Client: The target is the HicB-like antitoxin of toxin-antitoxin system domain-containing protein: MVSYTVIIETGKHNCSAYCPDLPGVIATGRTQEETFENMKSAITFHLEGLLEDNQEIPTPVSKAKTIRISRKHLCETVPA

The starting antibody Fv, numbered sequentially along each of its heavy (HC) and light (LC) chains, is: VH: QITLKESGPTLVKPTQTLTLTCTFSGFSLSTSFVILSWIRQPPGKALEWLASIFWRDYKYYNPSLKSRLTVTKDTSKNQVVLTMTNMDPVDTATYYCARITPMDSNYWGQGTLVTVSS VL: DIQMTQSPSSLSTSVGDRVTITCRASQDIRTLLAWYQQKPGKAPKLLIFDATFLDSGVASRFSGSGSGTDFTFTISSLQPEDVATYFCQQIAYYLITFGQGTKLEIK

Predicted structure:
Amino acid sequence: MVSYTVIIETGKHNCSAYCPDLPGVIATGRTQEETFENMKSAITFHLEGLLEDNQEIPTPVSKAKTIRISRKHLCETVPA
Amino acid sequence: QITLKESGPTLVKPTQTLTLTCTFSGFSLSTSFVILSWIRQPPGKALEWLASIFWRDYKYYNPSLKSRLTVTKDTSKNQVVLTMTNMDPVDTATYYCARITPMDSNYWGQGTLVTVSS
Amino acid sequence: DIQMTQSPSSLSTSVGDRVTITCRASQDIRTLLAWYQQKPGKAPKLLIFDATFLDSGVASRFSGSGSGTDFTFTISSLQPEDVATYFCQQIAYYLITFGQGTKLEIK
């Protein structure tokens, strides 16, 4: 079992996805959920291709974290 | 506002090495997950993809030209450089730098015509 | 190494006519296909991305359809300013491949 971090971008008309550890693997969809499923398929296809070519599967090294920052805090900390 | 501009020589002699620079603004390759590509178009002919640089300095080249192409980046200057060796008159073309995504907002430079002749 | 086969290579028709251009991919590219317009001396202009969506500011007479390997670009009513070369572009599987283009003229 190998786990890769996926980033989903929401645009005005569609969503897209990419994987920091697998450059060149991208997917789109009309919703985030559809995009995620398409990305799962795209990653699977890519990794199978690497194995067929006797290449190593890249080690996942990326993690995603969400950091919440207060807008009030940013305004109050501007130096004089 | 996102802009891209190609720069470099407009006349090159056969066998020489071409070096083109794409200078861009409005985004950063170090913080953006976008594809920056070099594409050329010989006069009156179809567009031909040359190379792309992805995040984490991953690079992909047109297989038919791979031995002649090198792409590098300088994130501090917002530049990507294309080097193409052993130029030949058939390489005469307009060379474009483009930022391409699978969503809207693809951006192309104006292009630079490179003529290869004696 | 995905090849894009575009047809027709040229087309001459009248103002107000419906125009249809097709692209076929040599393998499944899902919806990762764009349509561009290019006028002489200019960089390509994106019209349609992800097979079906109009780029911002693009006239509604332009449309795209298809998925997988077969894609269609349509101009519902040709206008004089639409004289240009049109081509498709895919971005699946690391590679960018362009169709050879369709030169559109008004007779």

Consultant: All structures and outcomes here are computed predictions, with no experimental check.

Client: The first round is HC p.Tyr58Leu, in CDR-H2, where the tyrosine rests against target Pro23. Is this variant predicted to be the better binder?

Consultant: No, it is predicted worse, so the start remains our template. No reliable pose emerges, but a flat ring may suit proline better than a branched side chain does.

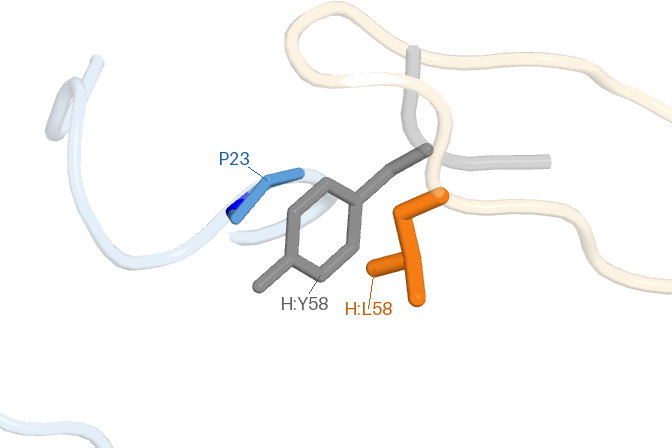
HC p.Tyr58Leu, with the old side chain gray, the new one orange and target Pro23 blue. Throughout, dashed lines are the polar contacts of just the one model drawn; only those that persist from model to model count as bonds in the text.

Client: In CDR-L3, LC Tyr94 touches target Gly24 and His46. How would you characterise the impact of p.Tyr94Gly on the bound state?

Consultant: The modelled bound state is stabilised, and this becomes the template. Glycine makes a backbone-to-backbone hydrogen bond with target Gly24, perhaps because removing the side chain allows a closer approach. Other contacts shift too: HC Ser32 gains a hydrogen bond to target Glu9 and HC Phe33 reaches target Ile26, while HC Arg56 loses its salt bridge to target Asp21.

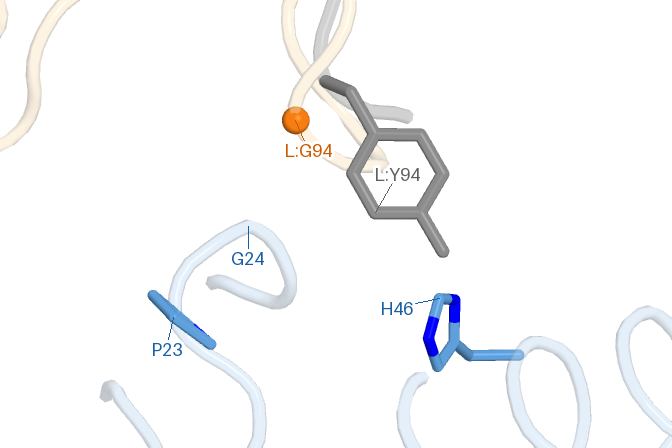
LC p.Tyr94Gly beside target Pro23, Gly24 and His46.

Client: Does LC p.Gly94Leu, replacing that backbone-bonded glycine, improve recognition of the target?

Consultant: No, predicted recognition worsens, and glycine stays. The pose is uncertain, but with tyrosine and leucine both trailing glycine, this position seems to need smallness or flexibility.

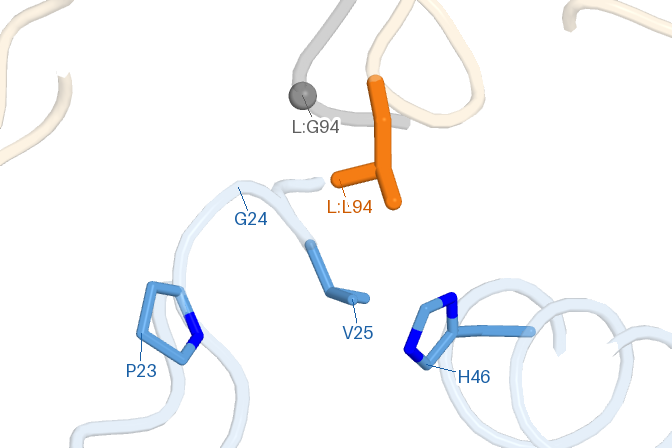
LC p.Gly94Leu beside target Gly24, Val25 and His46.

Client: LC Arg30, in CDR-L1, hydrogen-bonds to the target's Ile26 backbone and touches its helix at Asn38. Can p.Arg30Ser be regarded as beneficial for engagement?

Consultant: No, it is predicted to be detrimental. Without a dependable pose, I can only suggest that serine is too short to reach either partner.

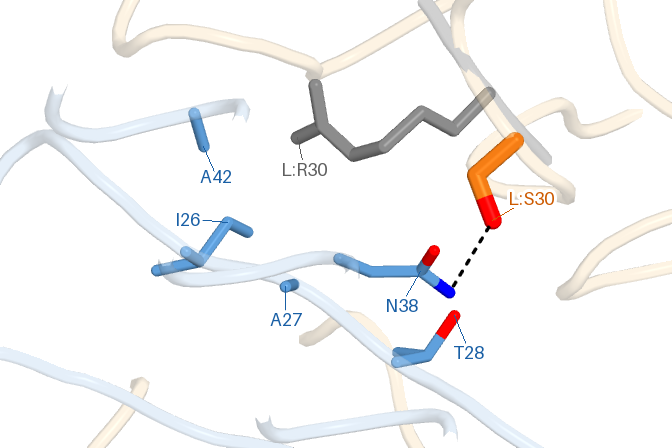
LC p.Arg30Ser with target Ile26, Asn38 and Ala42.

Client: HC Tyr60, in CDR-H2, lies against target Gly24 and hydrogen-bonds to its backbone. Is p.Tyr60Gln predicted to bind better?

Consultant: No, it is predicted comparable, so the template stands. Glutamine makes no lasting target contact, which suggests that the tyrosine's contacts add little.

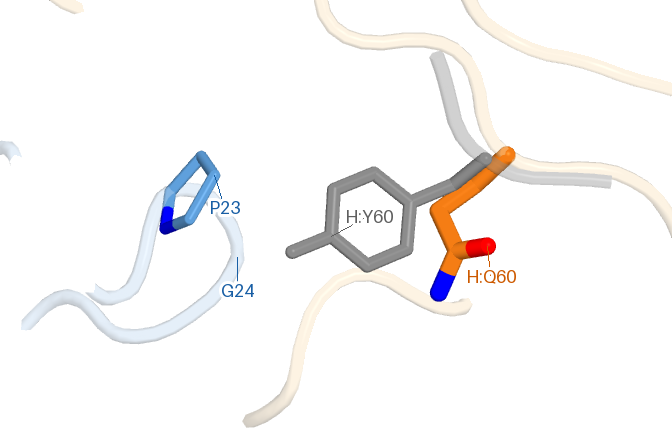
HC p.Tyr60Gln near target Pro23 and Gly24.

Client: HC p.Tyr58Leu returns on the current template, where the tyrosine still meets target Pro23. How does it affect the bound state?

Consultant: The computed bound state is destabilised, again with no trustworthy pose. The apparent preference for a ring holds in both backgrounds.

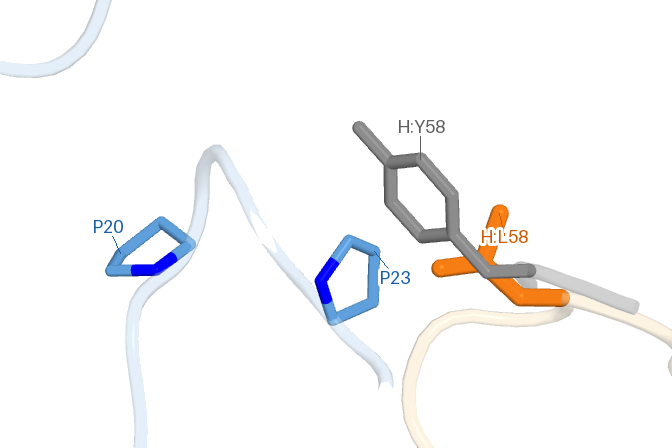
HC p.Tyr58Leu near target Pro20 and Pro23.

Client: LC Asp50, in CDR-L2, hydrogen-bonds to target Asn14 and Thr28. Does p.Asp50Leu confer improved recognition?

Consultant: No, predicted recognition worsens greatly. The variant cannot be placed with confidence, but leucine's side chain cannot form those bonds and probably leaves polar groups unsatisfied.

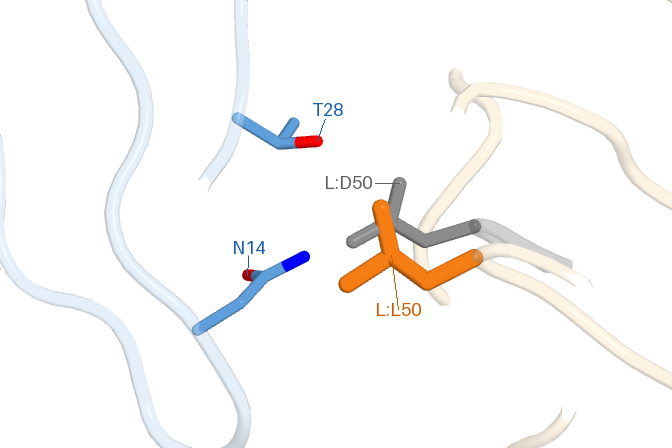
LC p.Asp50Leu, laid onto the template's pose, with target Asn14 and Thr28.

Client: HC Phe54, in CDR-H2, sits against target Gly24. Is p.Phe54Trp beneficial for engagement?

Consultant: No, it is predicted to be inconsequential, and phenylalanine stays. Tryptophan touches target Gly24 and also Ile26, while HC Tyr60 stops packing against that glycine. The gain and loss may cancel.

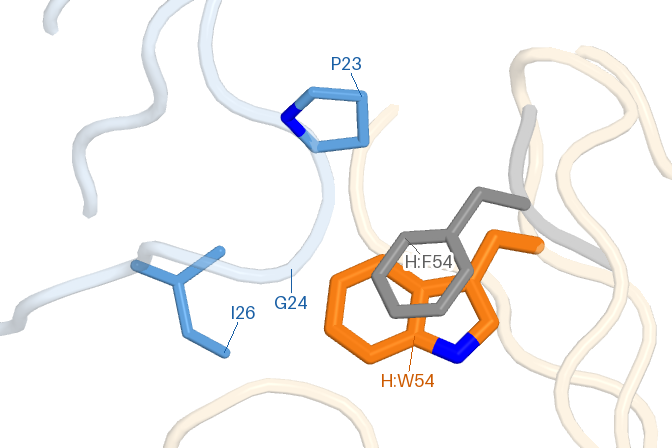
HC p.Phe54Trp with target Pro23, Gly24 and Ile26.

Client: In CDR-H3, HC Met103 contacts Ser16 on a target strand. Is p.Met103Arg predicted to give the better binder?

Consultant: Yes, it is predicted better and becomes the template. Arginine keeps that contact and adds a salt bridge to target Glu9, so charge pairing is the likely reason. Next door, HC Pro102 gains a backbone hydrogen bond to target Asn14 and contact with Thr28, while LC Tyr93 picks up target Val25.

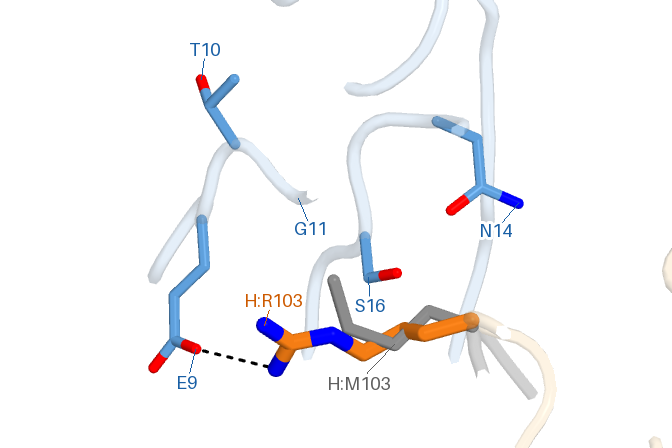
HC p.Met103Arg with target Glu9, Asn14 and Ser16.

Client: LC Phe49, a framework residue, leans on target His13. What does p.Phe49Tyr do to the bound state?

Consultant: The modelled bound state is destabilised. Tyrosine hydrogen-bonds to the histidine, but HC Pro102 loses its bond to target Asn14, and HC Phe54 and LC Tyr93 lose contact with target Gly24 and Val25, respectively. Accommodating the hydroxyl may disturb the wider fit.

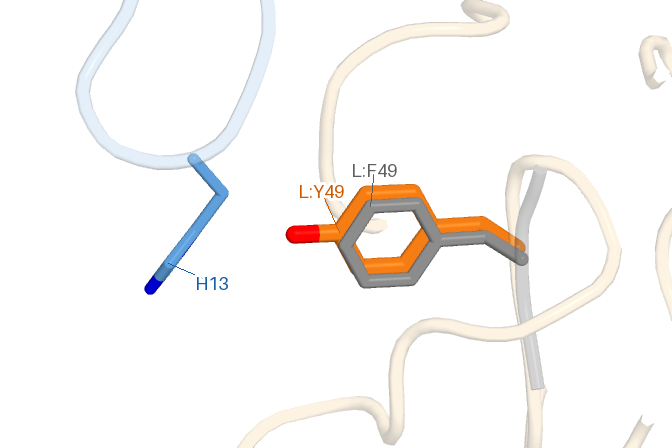
LC p.Phe49Tyr beside target His13.

Client: HC Phe33, in CDR-H1, spans target Glu9, Ser16, Ala17, Tyr18 and Ile26. Does p.Phe33Val improve recognition?

Consultant: No, predicted recognition is far worse. Valine packs only against target Tyr18, though its backbone bonds to Glu9. HC Ser32 and Tyr60 lose hydrogen bonds, while HC Arg56 regains its salt bridge to target Asp21. Such gains apparently cannot replace a broad ring covering the strands.

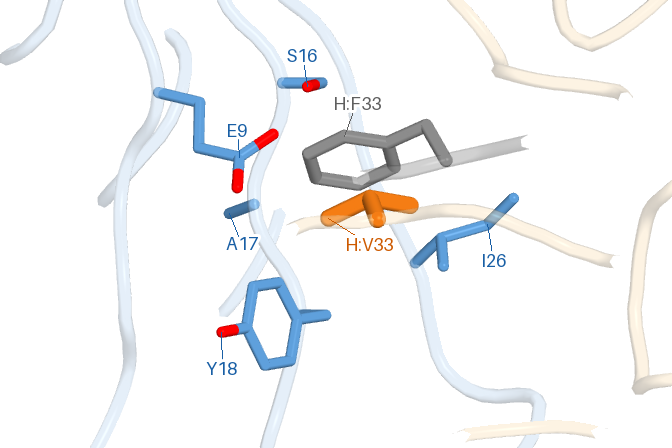
HC p.Phe33Val with target Glu9, Ser16, Ala17, Tyr18 and Ile26.

Client: LC Phe53, in CDR-L2, covers target loop residues His13 and Asn14. Can p.Phe53Gln be considered beneficial?

Consultant: No, it is predicted to be detrimental. Glutamine only grazes the histidine, suggesting that this loop, although polar, favors an aromatic face here.

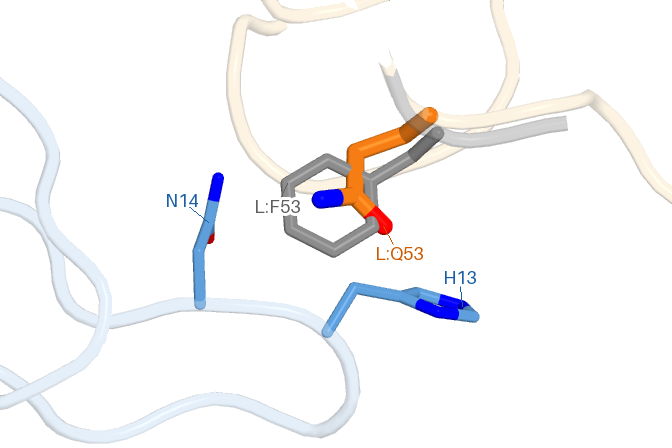
LC p.Phe53Gln beside target His13 and Asn14.

Client: LC Tyr93, in CDR-L3, bonds backbone to backbone with target Gly24 and touches the target's Val25 and helical Ala42, Phe45 and His46. Is p.Tyr93Leu expected to bind better?

Consultant: No, it is predicted worse. The backbone bond survives, but packing shrinks to target His46 alone. Leucine probably lacks the reach to span loop and helix.

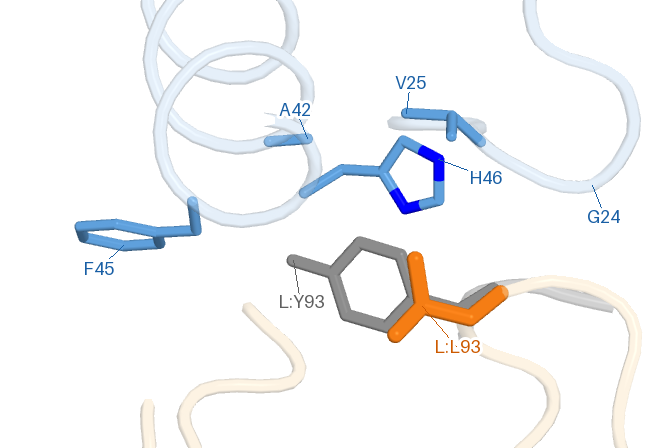
LC p.Tyr93Leu with target Gly24, Val25, Ala42, Phe45 and His46.

Client: LC Leu32, in CDR-L1, nestles against target Ile26. How does the substitution p.Leu32Ser affect the bound state?

Consultant: The computed bound state is strongly destabilised. Serine merely brushes target Thr28, and LC Thr31 and HC Pro102 lose their hydrogen bonds to the target. The hydrophobic contact may help hold those bonds in place.

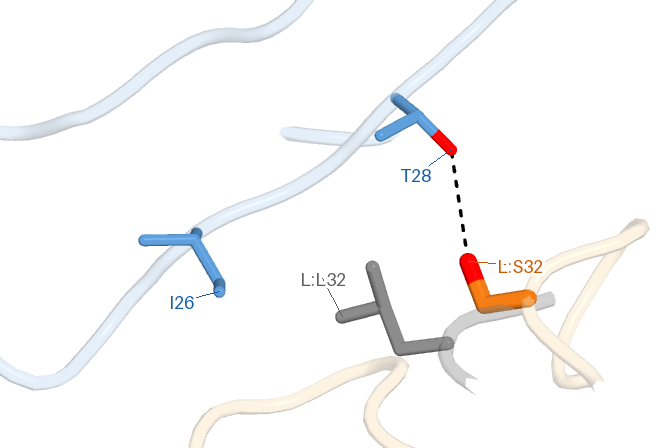
LC p.Leu32Ser near target Ile26 and Thr28.

Client: LC Arg30 still bonds to the target's Ile26 backbone and now touches its Asn38 and Ala42. Does p.Arg30Gln confer improved recognition?

Consultant: Yes, predicted recognition improves, and this becomes the template. Glutamine rests against target Asn38 and hydrogen-bonds to its backbone. Given serine's result, a polar side chain of suitable length seems to matter more than positive charge.

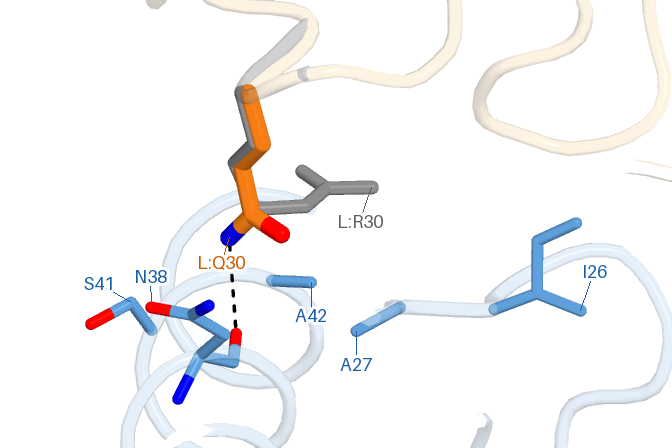
LC p.Arg30Gln with target Ile26, Asn38 and Ala42.

Client: Which design is best overall?

Consultant: The one carrying HC p.Met103Arg and LC p.Arg30Gln/p.Tyr94Gly. It is predicted to be far better than the start, with a confidently modelled interface: VH: QITLKESGPTLVKPTQTLTLTCTFSGFSLSTSFVILSWIRQPPGKALEWLASIFWRDYKYYNPSLKSRLTVTKDTSKNQVVLTMTNMDPVDTATYYCARITPRDSNYWGQGTLVTVSS VL: DIQMTQSPSSLSTSVGDRVTITCRASQDIQTLLAWYQQKPGKAPKLLIFDATFLDSGVASRFSGSGSGTDFTFTISSLQPEDVATYFCQQIAYGLITFGQGTKLEIK

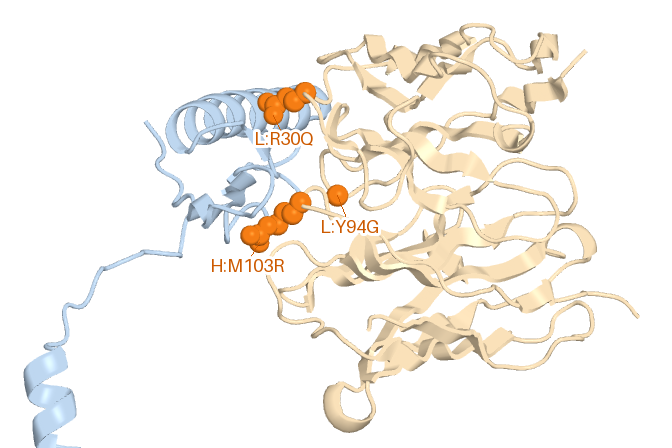
The final complex, with the target pale blue, the binder pale orange and side chains that differ from the start as orange spheres.

Client: What does this target want from a binder?

Consultant: The predictions favor an aromatic ring at HC 33 over the target's strands, a hydrophobic side chain at LC 32 against target Ile26, and aspartate at LC 50 bonding to target Asn14 and Thr28. Substitutions at these positions cost the most.

They also favor glycine at LC 94 beside target Gly24, arginine at HC 103 opposite target Glu9, and glutamine at LC 30 reaching target Asn38. Rings are preferred at HC 58 and LC 49, 53 and 93, whereas HC 54 tolerates tryptophan and HC 60 glutamine.

They argue against bulk at LC 94, serine at LC 30 or 32, a hydroxyl at LC 49, and trading the preferred rings for smaller side chains.